A surface rich in glutamate but interrupted by arginines poses an awkward chemical problem: a binder must complement both kinds of charge while competing with water for the polar groups between them. Such was the site studied here, on a cupin type-2 domain-containing protein from the Terrabacteria group, where loops and helices mixed these charges with a few nonpolar side chains.

Target sequence: MYYYSYMYPYQYYSNAPMYAYDRQPVYPYFPGPFDRGESNGYWYPQYEDERITLKDYGKQPFVVNIEEAAEQNNTFRTALWTGNHLQVTLMSIPVGGDIGLEVHPDVDQFLRIEEGEGVVKMGDSESNLTFQRNVTEDFAIMVPAGKWHNVINTGNEPLKLYSIYAPPEHPFGTVHRTKTEAMAAENQS

Starting binder sequence: SEEVRRELREALENLAQNAENNAEARESKLRRAGSEEEKAEIERKYGKKHEWIMRDIRYLLRQL

This is the structural model for those sequences.
Amino acid sequence: MYYYSYMYPYQYYSNAPMYAYDRQPVYPYFPGPFDRGESNGYWYPQYEDERITLKDYGKQPFVVNIEEAAEQNNTFRTALWTGNHLQVTLMSIPVGGDIGLEVHPDVDQFLRIEEGEGVVKMGDSESNLTFQRNVTEDFAIMVPAGKWHNVINTGNEPLKLYSIYAPPEHPFGTVHRTKTEAMAAENQS
Amino acid sequence: SEEVRRELREALENLAQNAENNAEARESKLRRAGSEEEKAEIERKYGKKHEWIMRDIRYLLRQL
Repeated sequence: MYYYSYMYPYQYYSNAPMYAYDRQPVYPYFPGPFDRGESNGYWYPQYEDERITLKDYGKQPFVVNIEEAAEQNNTFRTALWTGNHLQVTLMSIPVGGDIGLEVHPDVDQFLRIEEGEGVVKMGDSESNLTFQRNVTEDFAIMVPAGKWHNVINTGNEPLKLYSIYAPPEHPFGTVHRTKTEAMAAENQS
Repeated sequence: SEEVRRELREALENLAQNAENNAEARESKLRRAGSEEEKAEIERKYGKKHEWIMRDIRYLLRQL
């Protein structure tokens, strides 16, 4: 057994090994009169908190605890909702890492730090990033179109955040497990 | 393919490093905690973080 993990208390104890090791299925669970058995994959709360299936829910009505989604996400970037006019992505930046210095000529970007510590740098050229601010949980960052920017993890744990691009920046359903994958995808566009 | 295998290996290495960093952050926060309630919340939070990372690691290992 590698590490013990347990669910926090709910209305009853949790037998953590079974539930703690399962990845949440993508199909819904339906507790109630239609629950004929587990083989149907019905949605039901067997953990105190509901696991979020991280995928692109775009162009559908969607409501989510976005802090939980961002904290649950372990990929460099995962598109959560891609619409016609804006796109929401989740990001996790490893210790000592960063989003990468870049500029979006036609896209405004909003970022919100959900967990960790970092520094945001912005400027009019890639060699002149004169706007710099420390950021942490609950800080919002607004990046105007045409502004060079980077966000750097300066803390001791992964930096969790979500970003909104207006209009959308990445293809529907984008998942970049690492920064290397993200950079490779940009070079192929 | 070798490119897919290399990408999966890098992703796994990143997840492992994140797990180590979380464990160190957990220990640091526990040393600074001033009450049993604060310690319990730290353990709950970092327990969830560890579980999420371990699930992702197991998922990627099945792709090899």

The starting design was a 64-residue minibinder with two helices, and each variant was made from the best design so far. All structures and binding effects were model predictions, which experiments might not reproduce.

## Variant 1: D56T

In helix 2 of the binder, D56 formed a salt bridge with target R23 and a hydrogen bond with target N74. The predicted effect of replacing it with threonine was strongly negative. The variant could not be placed on the target with confidence, perhaps because a neutral, branched side chain could not reproduce the interactions of the carboxylate. Aspartate was retained.

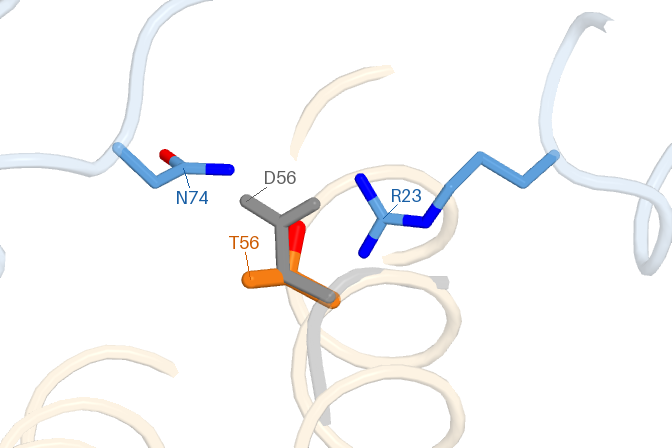
D56T near target R23 and N74, overlaid on the earlier pose, with the old side chain gray, the new one orange and target residues blue. The close-ups each come from a single predicted structure, whose polar contacts are dashed; a bond that most other predictions lack is treated as absent in the text.

## Variant 2: N21H

Binder N21, in helix 1, rested against V95 in a target loop. Histidine here had a positive predicted effect, and the variant became the best design so far. H21 kept the valine contact in a shifted pose. Its ring may have offered a broader packing surface while remaining polar.

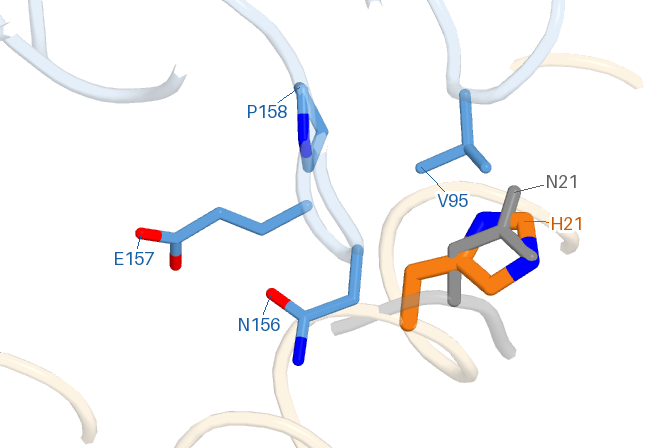
N21H beside target V95, N156, E157 and P158.

## Variant 3: Y46I

This substitution put isoleucine in place of binder Y46, a helix 2 residue hydrogen-bonded to target E157. A large negative effect was predicted, so tyrosine stayed. No reliable binding mode emerged. Isoleucine lacks both the reach and the hydroxyl of tyrosine, which probably left it unable to engage the glutamate.

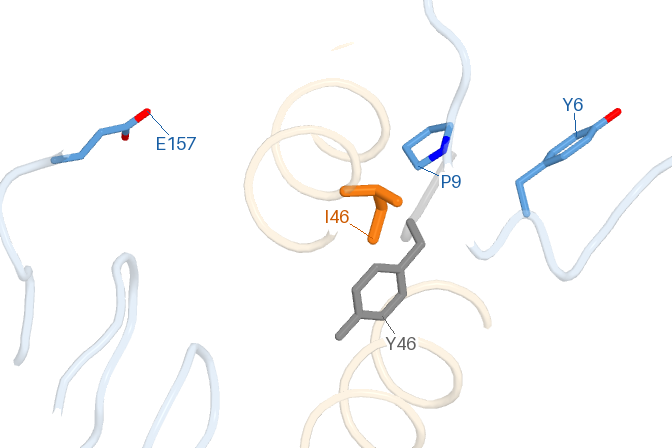
Y46I with target Y6, P9 and E157.

## Variant 4: E10L

Binder E10, in helix 1, lay against target T178 and hydrogen-bonded to T180. With leucine, the predicted effect was strongly negative, and the variant was discarded. L10 touched both threonines, but the binder moved and its K48 lost a salt bridge with target E50. Accommodating a bulky, uncharged group here may have disturbed distant parts of the interface.

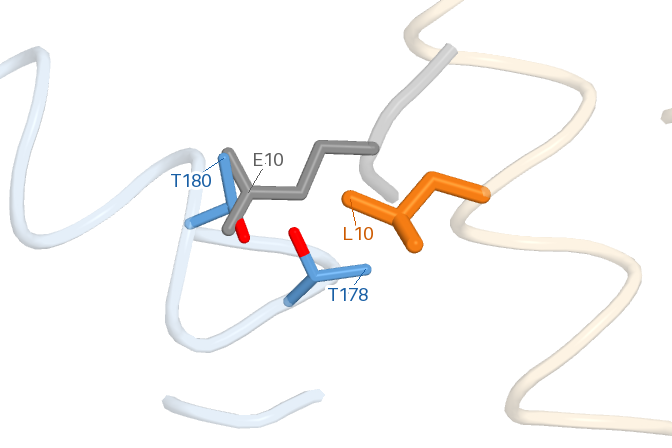
E10L next to target T178 and T180.

## Variant 5: R26K and K49A

Two binder residues changed together: R26 in helix 1, which had no consistent target contact, and K49 in helix 2, which formed a salt bridge with target E115. Their joint predicted effect was sharply negative, and neither substitution was kept. The modelled position of the binder became uncertain. Loss of the charge pair was a plausible cause, although a contribution from R26K could not be excluded.

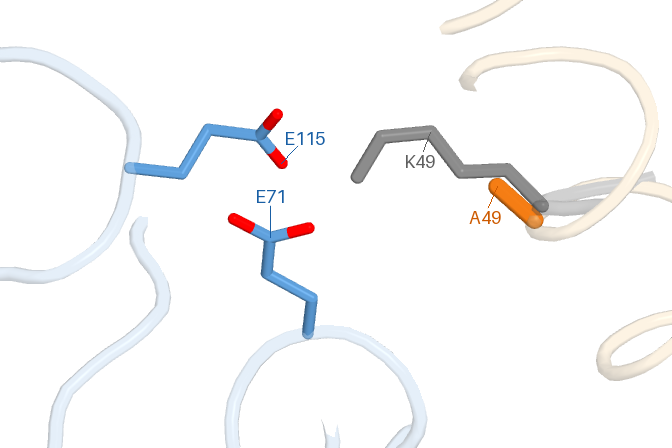
K49A, overlaid on the earlier pose, with target E71 and E115.

## Variant 6: E10H

Histidine was next tried in place of binder E10, the partner of target T178 and T180. The predicted effect was negative by a wide margin, leaving glutamate in place. There was no dependable complex to inspect, but the result suggested that an imidazole ring, like leucine, fitted poorly beside these threonines.

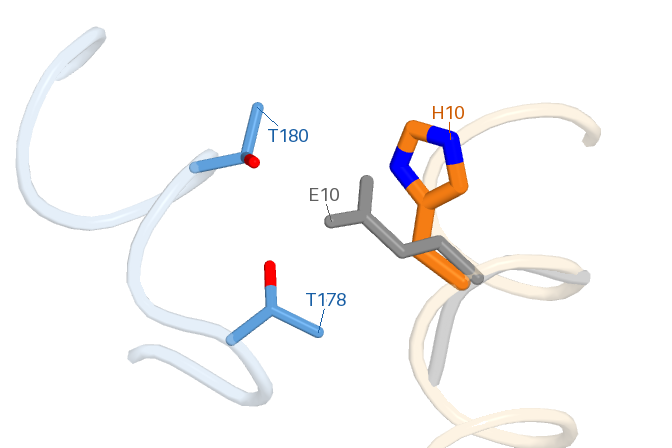
E10H, overlaid on the earlier pose, beside target T178 and T180.

## Variant 7: I53A

Binder I53, in helix 2, only grazed target N74. Shortening it to alanine had a negative predicted effect and was not pursued. A53 made no lasting target contact, and the binder adopted a different pose. The larger side chain may have supported the packing of the helices or their seating on the target.

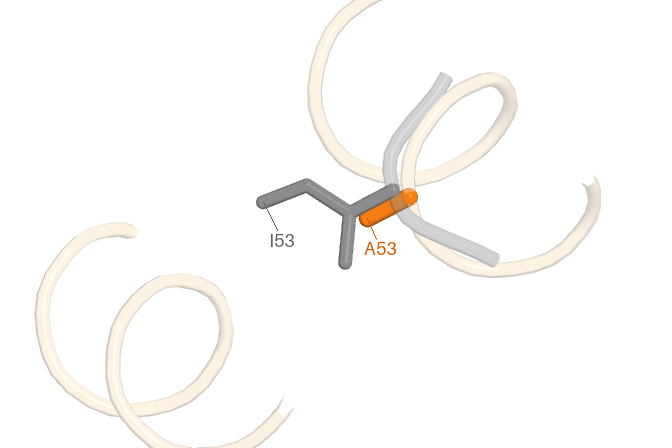
I53A, with the earlier binder superimposed on the new pose.

## Variant 8: L12I

Binder L12, a helix 1 residue without a regular partner on the target, was exchanged for its isomer isoleucine. The predicted effect was positive, and L12I joined N21H in the best design so far. The pose shifted, yet I12 likewise made no persistent contact, so its contacts did not explain the gain.

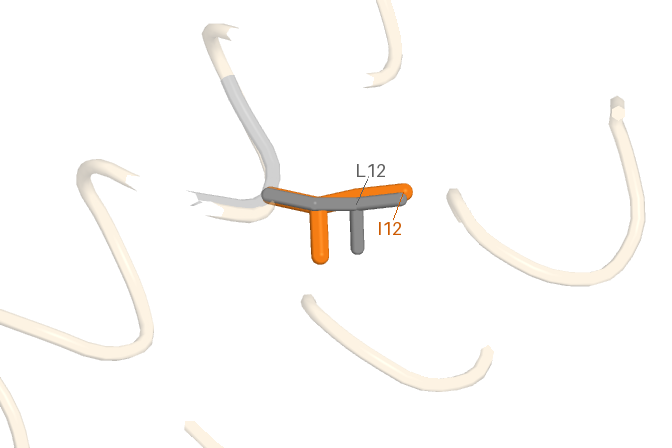
L12I, with the earlier binder superimposed on the new pose.

## Variant 9: N18D and I53V

In helix 1, binder N18 lay against target P158, while in helix 2, I53 now rested on target N74. Changing them to aspartate and valine gave a positive predicted effect, and both substitutions were carried forward. D18 still met P158, whereas V53 only brushed N74. In the shifted pose, binder E10 gained packing against target T178, and binder R55 formed a salt bridge with target E48. Valine may have allowed this adjustment while preserving bulk that alanine lacked, but neither substitution could be credited separately.

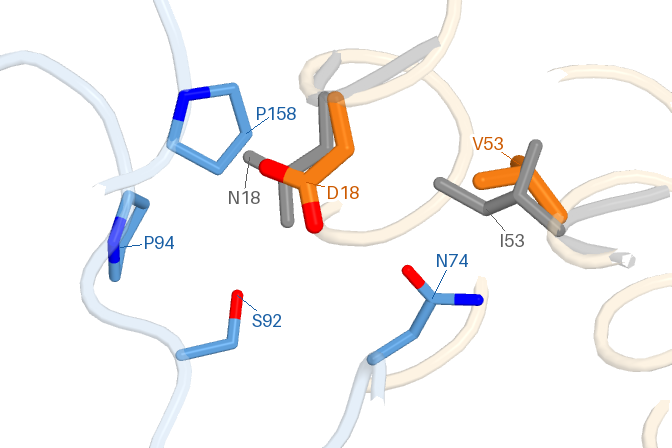
N18D and I53V near target N74, S92, P94 and P158, with the earlier binder overlaid on the new pose.

## Variant 10: N22F and W52R

Binder N22, in helix 1, lightly touched target E157 and P158, while W52, in helix 2, packed against target Y47, R51 and Q72. For the double substitution, the predicted effect was strongly negative, and both changes were dropped. No trustworthy pose was obtained. Arginine removed a broad aromatic face and may have been repelled by target R51, though crowding by the new phenylalanine was also possible.

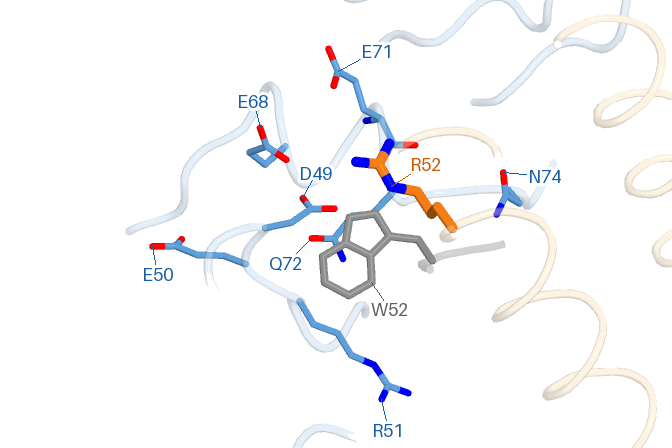
W52R among target residues including R51, E71 and Q72.

## Variant 11: E10T

Threonine replaced binder E10, which still contacted target T178 and hydrogen-bonded to T180. The predicted effect was roughly neutral, and the best design so far stood. T10 made only slight contact with T178 in a shifted pose. The hydrogen bond therefore seemed dispensable, at least in this background, where a small polar residue may have avoided the difficulties of leucine and histidine.

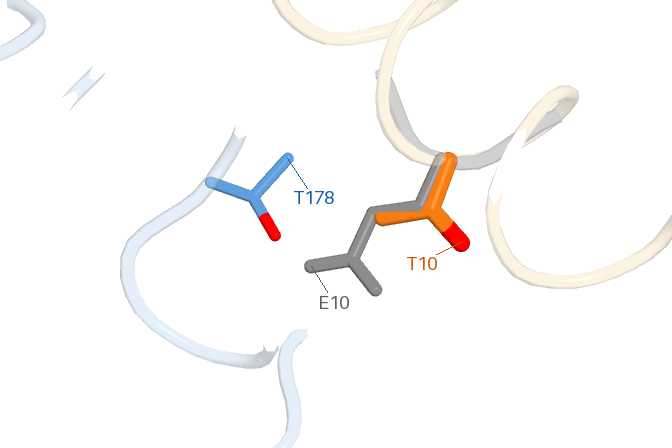
E10T beside target T178, with the earlier binder overlaid on the new pose.

## Variant 12: H21F

Binder H21, lying against target V95, was changed to phenylalanine. Its predicted effect proved strongly negative, and histidine was kept. F21 had no stable target contact, and as the pose shifted, binder E51 lost its packing against target P45 and Q46 and its hydrogen bond to the Q46 backbone. Since both asparagine and histidine had held the valine contact, modest size or polarity probably mattered more than aromatic character alone.

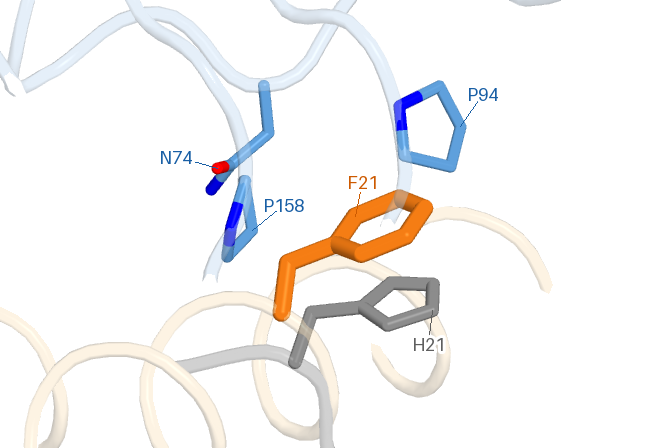
H21F with target N74, P94 and P158, with the earlier binder overlaid on the new pose.

## Variant 13: Y59F

This substitution removed the hydroxyl from binder Y59, a helix 2 residue with no sustained target contact. Essentially no effect was predicted, and the change was not adopted. Despite a shift in pose, F59 also found no regular partner, suggesting that the hydroxyl contributed little.

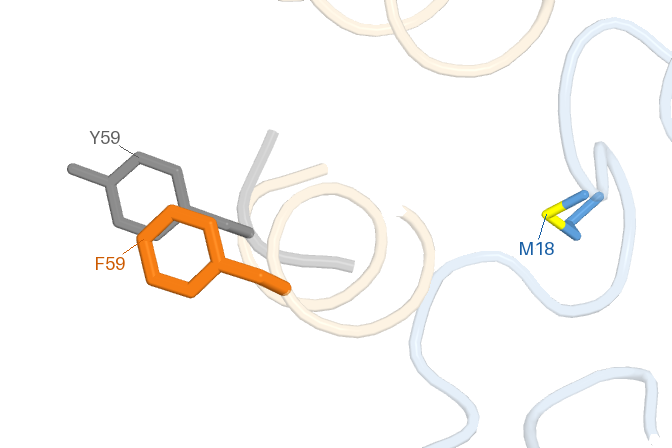
Y59F with target M18.

## Variant 14: L60K

Near the end of helix 2, binder L60 leaned against target R177. Lysine had a negative predicted effect, so leucine remained. K60 still touched R177, but the binder moved and its E51 lost packing against target Q46. Leucine can cover the hydrocarbon portion of an arginine without electrostatic cost, whereas lysine probably introduced repulsion.

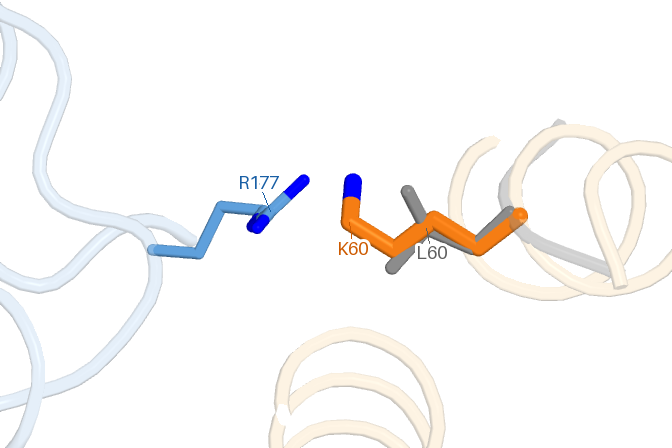
L60K beside target R177, with the earlier binder overlaid on the new pose.

## Variant 15: E7N and K49R

Binder E7, in helix 1, formed a salt bridge with target R177 while lying near the like-charged E181, and binder K49 paired with target E115. Together, asparagine and arginine gave a negative predicted effect, and neither was retained. N7 merely skimmed E181, whereas R49 bridged both E115 and E157. In the shifted pose, binder R44 and K48 lost their salt bridges with target E50, and binder E51 lost contact with target P45. These losses, with that of the R177 pairing, apparently outweighed the added bridge, although the two substitutions were not tested apart.

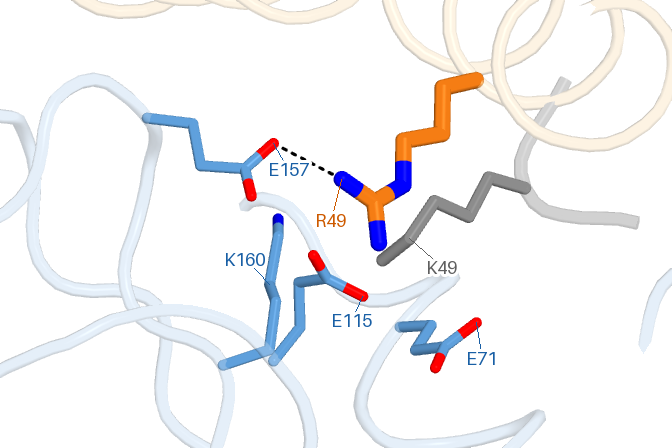
K49R with target E71, E115, E157 and K160.

## The resulting design

The best design overall was variant 9, which carried L12I, N18D, N21H and I53V. Relative to the start, their combined predicted effect was strongly positive, and the interface was modelled with confidence.

Final binder sequence: SEEVRRELREAIENLAQDAEHNAEARESKLRRAGSEEEKAEIERKYGKKHEWVMRDIRYLLRQL

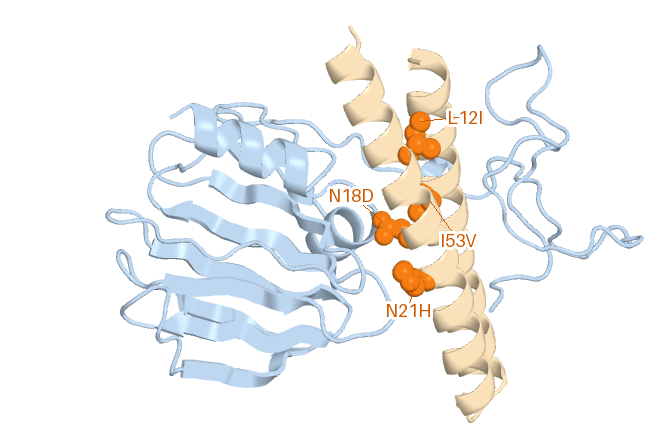
The final complex, with the target pale blue, the binder pale orange and side chains that differ from the start as orange spheres.

The predictions favored a binder that matched the target's charges locally. Basic binder residues met its glutamates: K29 paired with E157, R44 with E50, K48 with E50 and E68, K45 and K49 with E115, and R55 with E48. Target R177 was instead met by the binder's acidic E7 and nonpolar A11 and L60, with lysine disfavored at position 60. Single substitutions supported keeping binder Y46 and D56, the hydrogen-bond partners of target E157 and N74. Binder E51 and the aromatic W52 covered the region around target Y47, although E51 was never varied, and positions 7, 49 and 52 were changed only in pairs.

Elsewhere on the binder, the predictions favored histidine at position 21 against target V95, glutamate or threonine at 10, isoleucine at 12, and aspartate at 18 together with valine at 53. Position 59 accepted tyrosine or phenylalanine. They weighed against trimming position 53 to alanine, and against bulky replacements for polar residues in helix 1, specifically leucine or histidine at 10 and phenylalanine at 21.